Mutations in a minibinder against a pectinesterase inhibitor domain-containing protein

The starting design is a 70-residue minibinder that lays two helices across a helical face of its target, a pectinesterase inhibitor domain-containing protein from Lamiales. All structures and binding outcomes described here are computed, not measured.

Target sequence: MITNQVSSSGIVRPSTKKYHASEYIQKSCKKTLYPDLCNKSLAKYSTKIKTNPKTLATAALLVAFNTTQSTYKILRNLSRNRALNPGEKEGLLECVEEVSDSVYELQKSFKELFFSRKGLKFELQMNDIQTWVSAALTDDDTCMDDFRASGRMNILVRGLVLRIARLSSIALSFINMYGV

Starting binder sequence: DLRERLPARIRRGRRILKFAFDKLAAAIRRADPDDEESIQRVQRLFHNIFQQVRKFFRSVMRLLRRIRRR

This is the structural model for those sequences.
Amino acid sequence: MITNQVSSSGIVRPSTKKYHASEYIQKSCKKTLYPDLCNKSLAKYSTKIKTNPKTLATAALLVAFNTTQSTYKILRNLSRNRALNPGEKEGLLECVEEVSDSVYELQKSFKELFFSRKGLKFELQMNDIQTWVSAALTDDDTCMDDFRASGRMNILVRGLVLRIARLSSIALSFINMYGV
Amino acid sequence: DLRERLPARIRRGRRILKFAFDKLAAAIRRADPDDEESIQRVQRLFHNIFQQVRKFFRSVMRLLRRIRRR
Repeated sequence: MITNQVSSSGIVRPSTKKYHASEYIQKSCKKTLYPDLCNKSLAKYSTKIKTNPKTLATAALLVAFNTTQSTYKILRNLSRNRALNPGEKEGLLECVEEVSDSVYELQKSFKELFFSRKGLKFELQMNDIQTWVSAALTDDDTCMDDFRASGRMNILVRGLVLRIARLSSIALSFINMYGV
Repeated sequence: DLRERLPARIRRGRRILKFAFDKLAAAIRRADPDDEESIQRVQRLFHNIFQQVRKFFRSVMRLLRRIRRR
């Protein structure tokens, strides 16, 4: 929720309502490698998650999937830039392929987790999900190999892809905890 | 320079494949031939491994082609 705030002096100051992560989300995020990103990305789902570990893992995976998909579109648009030298274009096209794979793997993972049920198939479903999310994280890492050097393009791409890798890592942590 | 990336890419693929194979092996050991669901479980895990092998091959071959072009 975004709201404008008015000070006691009558001066309007723009503000963005920040969602506050529930105590459950805060405690859960402390168990991940990226607690701040975890809290920020999941805070708006506090009411849906409540204290349900399946809903927590599902929300984290949805956030990872949606953000990775958006990042794919950005990278693909960047790869169409006529100002790219051949080396930049080559590396960016390789990264587009890796992040495209990541999107597919996260989509499969989300669908499998969303429709999962405790029971005879549960271990199978969790094993599949763990494998695909781990593969998605690996795709993101592989993309970043091409963008380690200095430079404005490299910093931009690495920042975008590092963020989605961290979101996938967060999702994987909760999937592992849920599958216990 | 690109050749220096090959060990990391191979290591990443091997780790994912090992995880997937360990899960398949466990499912096979637990399979009941008279239980259709346990057989379907093995089939799904085997299919997953096939997709991971194909992905690994694609990823390594993309890098090898880039190395050749330079």

In helix 1, binder I16 and F19 cover an uncharged patch formed by target Q130, T131, S134 and A135. Helix 2 sets N48 against target W132. On either side, binder arginines and lysines pair with target carboxylates. Each mutant of the binder is compared with its parent, the best design so far.

With F19->K + R44->Y, predicted binding comes out far weaker than for the parent. Binder F19 originally rests on target Q130 and T131, while R44 forms salt bridges with target E112 and D128. The mutant cannot be placed reliably. Adding charge over the neutral patch or removing it beside the acids could each be responsible.

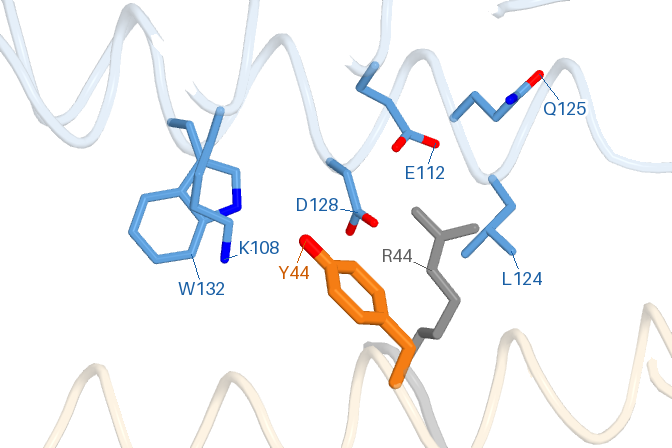
R44->Y overlaid on the parent's pose near target E112, L124 and D128, with the old side chain gray, the new one orange and target residues blue. Here and below, any dashes link polar atoms that lie close in one sampled model; only those that persist from model to model count as bonds in the text.

The computed outcome for R5->V + A20->R is a large loss of binding. In the parent, R5 engages target D145 and D146, and A20 just grazes target T131. No dependable binding mode emerges for the mutant. Arginine may be too bulky for position 20, although the two effects cannot be separated.

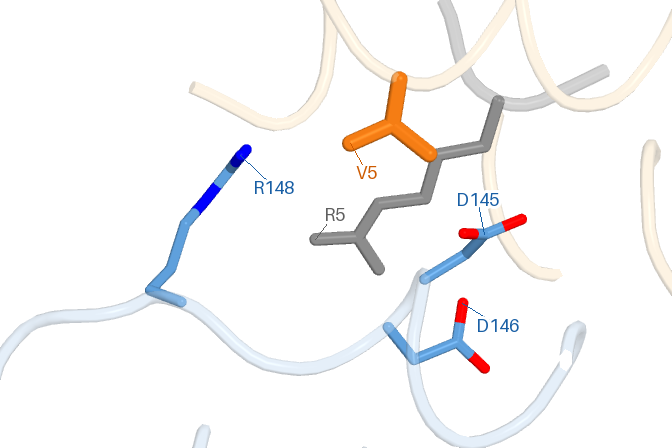
R5->V beside target D145, D146 and R148.

When I16->F + F19->W is applied, binding is expected to strengthen. Binder F16 keeps the isoleucine's contacts with target S134 and A135, and W19 adds target S134 to Q130 and T131. Nearby, binder K23 gains hydrogen bonds to target N127 and Q130, although binder Q51 loses its bond to target K108. The larger rings plausibly cover this patch of mostly small side chains more fully. Neither can be credited alone, and both pass into the new parent.

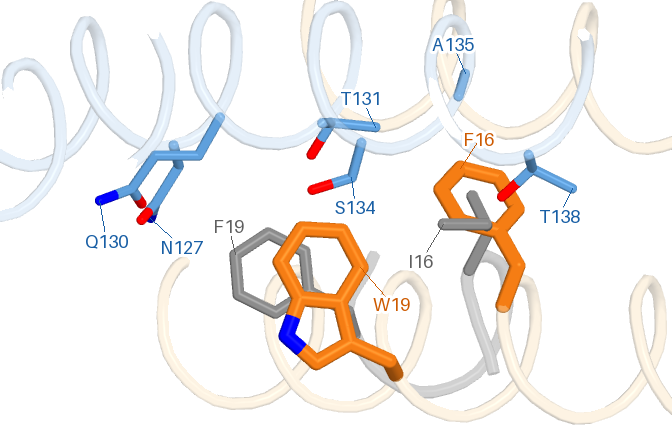
I16->F + F19->W with target Q130, T131, S134 and A135.

The predicted effect of R9->H + R66->E on binding is strongly unfavorable. Both parent arginines pair with target E94, and R66 also reaches target E90 and D146. The mutant's position is uncertain, but a shorter, mostly neutral histidine and a negative glutamate probably suit this acidic cluster poorly.

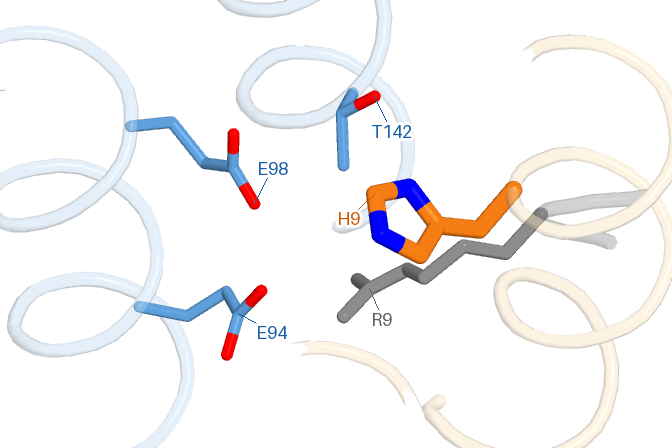
R9->H overlaid on the parent's pose near target E94, E98 and T142.

After N48->R, modelled binding moves sharply downward. Binder N48 both touches and hydrogen-bonds to target W132. Arginine still touches the ring and gains a salt bridge to target D128, but the hydrogen bond disappears, as does the bridge from binder R44 to target E112. The long side chain seems to disturb more than its new charge pair repays.

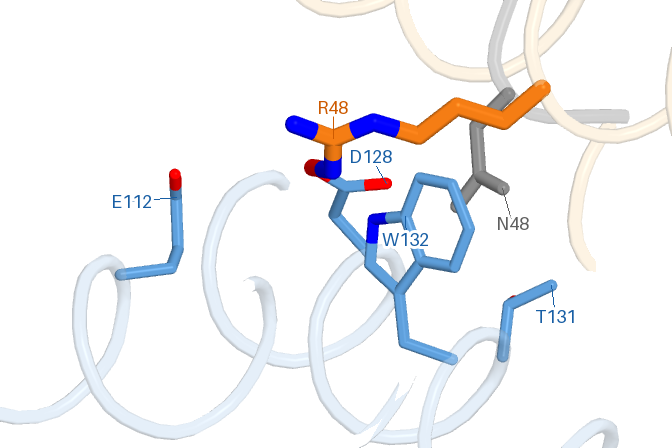
N48->R among target E112, D128, T131 and W132.

For the R12->Y mutant, binding is predicted to deteriorate greatly. Binder R12 lies along target T138 and D141, hydrogen-bonds to T142 and pairs with D145. The mutant finds no convincing placement, perhaps because a rigid, neutral ring cannot reproduce arginine's combination of flexibility and charge.

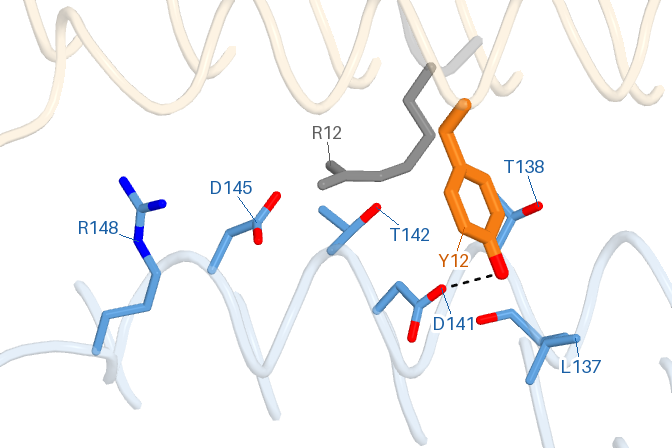
R12->Y near target T138, D141, T142 and D145.

With R5->L, computed binding comes out stronger than for the parent. Binder position 5 gives up a salt bridge with target D146 and settles against target D145. The contacts do not readily explain the gain, though leucine may offer a compact, helix-friendly fit at the interface edge. Arginine thus appears dispensable here, and L5 joins F16 and W19 in the parent.

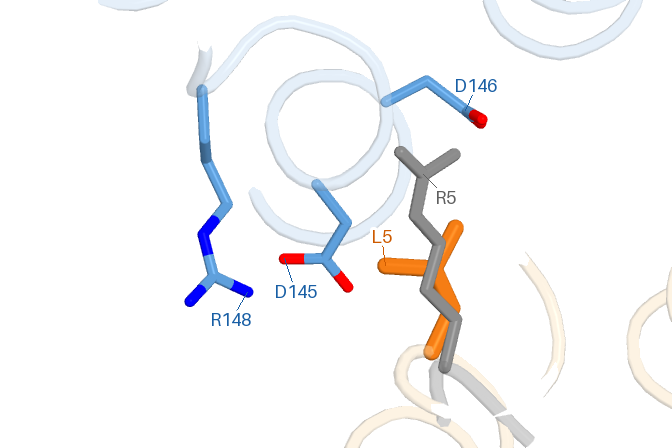
R5->L beside target D145, D146 and R148.

The modelled outcome for D34->G + N48->R is a large loss of binding. Binder loop position 34 makes no lasting target contact with either side chain. R48 again trades the hydrogen bond to target W132 for a bridge to target D128, and binder R12 loses its bond to target T142. Given its earlier result, N48->R could account for the loss by itself.

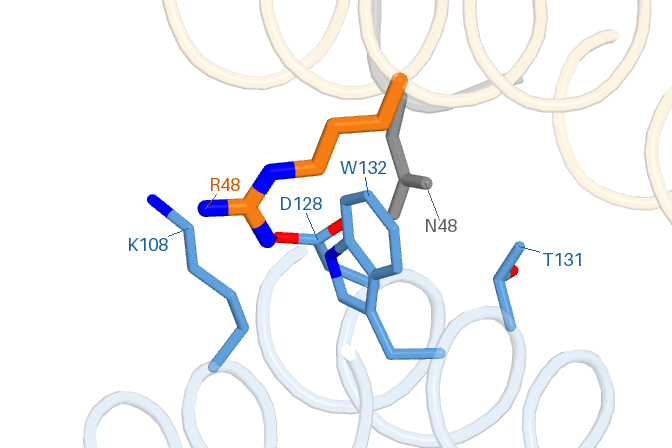
N48->R with target K108, D128, T131 and W132.

When A8->R is applied, binding is expected to stay about the same. Binder A8 has no stable partner, whereas arginine pairs with target D145 and also lies against the positive target R148. Attraction and repulsion may roughly cancel, and the parent keeps alanine.

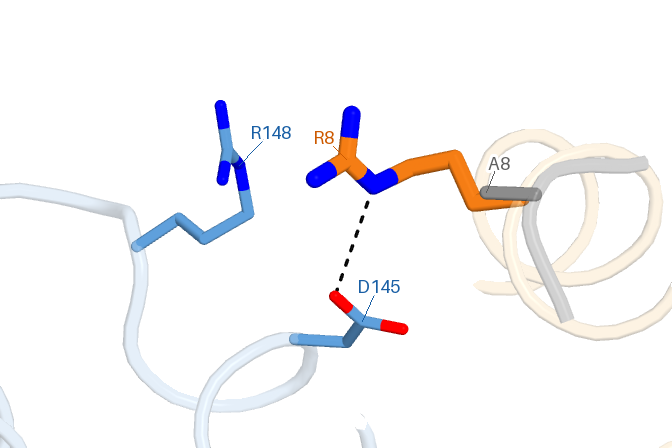
A8->R beside target D145 and R148.

The computed effect of E37->I on binding is strongly unfavorable. Binder E37 leans on target K121 and forms a salt bridge with it. Isoleucine cannot supply that charge, and the mutant has no well-defined position on the target. The pair may help hold this end of helix 2 in register.

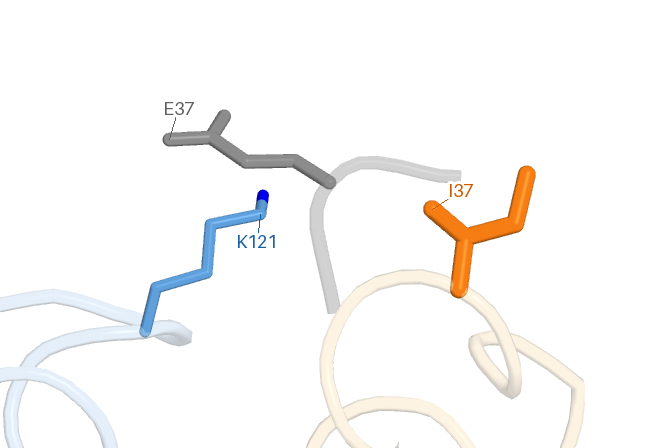
E37->I overlaid on the parent's pose beside target K121.

After K23->L, predicted binding moves neither up nor down appreciably. Leucine retains the lysine's packing against target N127 but drops its hydrogen bonds to target N127 and Q130. Those bonds apparently add little net benefit, perhaps because water competes for them. The parent retains K23.

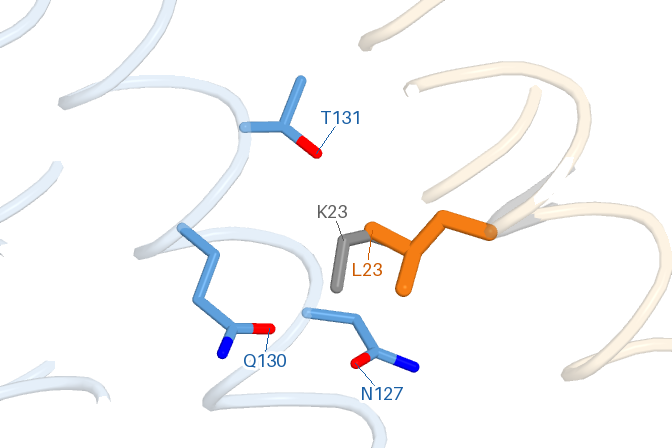
K23->L near target N127, Q130 and T131.

For the A8->R + R11->E mutant, modelled binding is essentially unchanged. Binder R8 again meets both D145 and R148 of the target, while position 11 has no persistent contact before or after. Binder R44 loses its bridge to target D128 without evident cost. Neither mutation is kept.

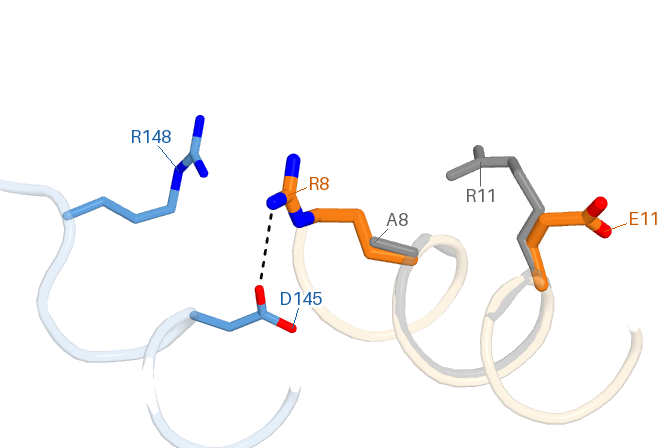
A8->R + R11->E with target D145 and R148.

With Q40->E + N48->R, predicted binding comes out far weaker than for the parent. Neither side chain at binder position 40 engages the target consistently. R48 pairs with target D128 but lacks the hydrogen bond to target W132, and binder R44 loses its bridges to target E112 and D128. The arginines, a helical turn apart, may crowd or repel each other.

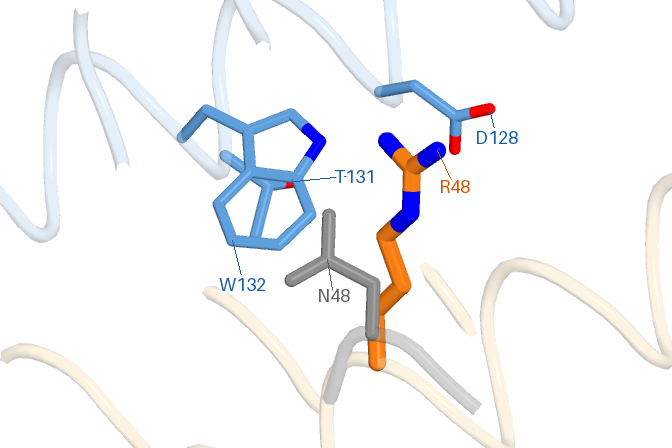
N48->R near target D128, T131 and W132.

The computed outcome for E37->I + I39->V is a large loss of binding. The parent's I39 has no regular target contact, whereas E37 pairs with target K121. As with E37->I alone, no reliable complex emerges, so removal of the glutamate is the likelier cause.

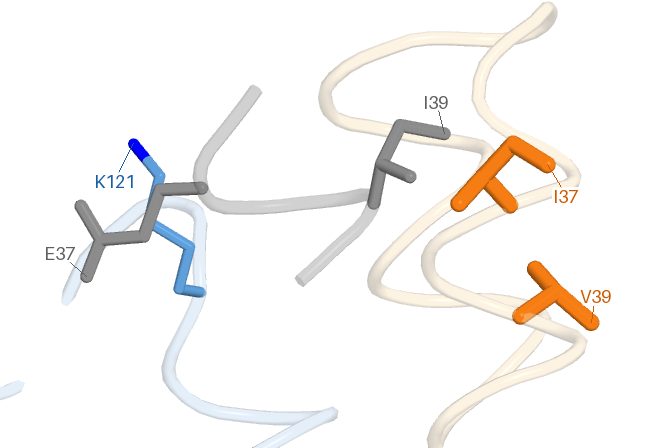
E37->I + I39->V overlaid on the parent's pose near target K121.

When N48->R is applied alone to the parent that now carries L5, binding is expected to weaken greatly. Arginine touches target W132 without the asparagine's hydrogen bond, and this time forms no bridge to target D128. As in the other R48 mutants, binder L45 loses contact with target N127, suggesting a disturbed local fit. New bridges from binder K55 and R62 to target D101 and E97, respectively, do not compensate.

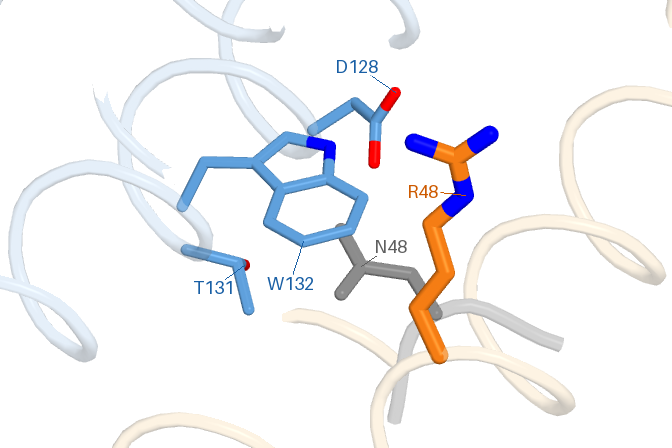
N48->R beside target D128, T131 and W132.

The predicted effect of Q40->E on binding is negligible. Binder position 40 still lacks a steady partner, although binder S38 gains contact with target K121. The mutation is not kept, and its neutrality points to N48->R as the source of the loss when they are combined.

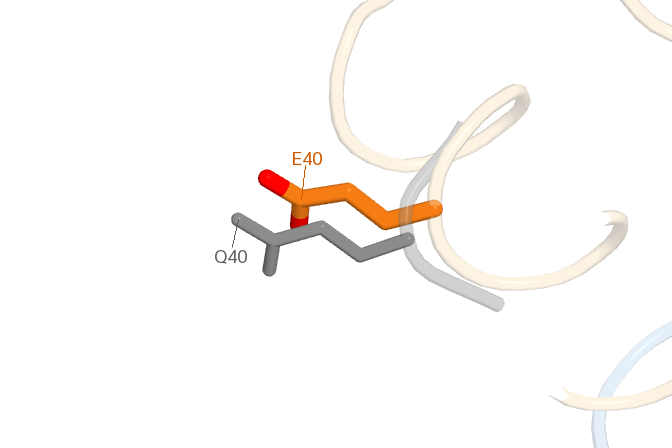
Q40->E, with no target residue close enough to be drawn.

The best design overall carries R5->L + I16->F + F19->W. It is predicted to bind far better than the starting design, and its interface is modelled with confidence.

Final binder sequence: DLRELLPARIRRGRRFLKWAFDKLAAAIRRADPDDEESIQRVQRLFHNIFQQVRKFFRSVMRLLRRIRRR

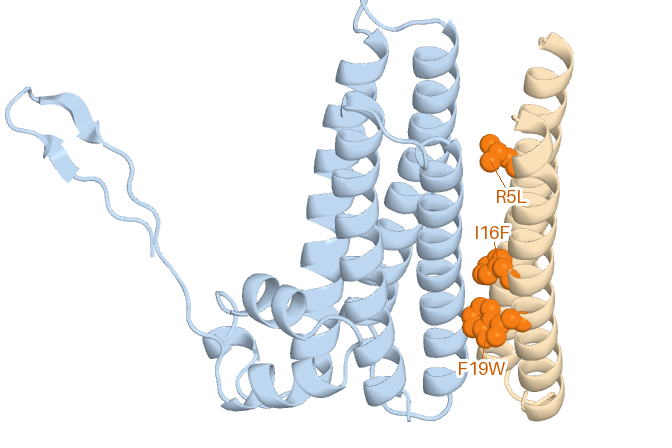
The final complex, with the target pale blue, the binder pale orange and side chains that differ from the start as orange spheres.

The predictions favor a binder with an aromatic center flanked by matched charges. Binder F16 and W19 together cover the neutral target patch from Q130 to A135, and a compact, polar asparagine at 48 suits target W132. Arginine is favored at binder position 12, facing target T142 and D145, and probably at 9 and 66, tested only together, facing the acids around target E94. Binder position 37 calls for glutamate opposite target K121, and position 5 does better with leucine than arginine.

Binder positions 8, 11, 23 and 40 tolerate the substitutions tried without predicted gain. The predictions argue against arginine at 48, tyrosine at 12 and isoleucine at 37, and against the pairs F19->K + R44->Y, R5->V + A20->R and R9->H + R66->E. Although this target face is acidic, an extra arginine brings no predicted benefit at any position tried, even where it forms a new salt bridge.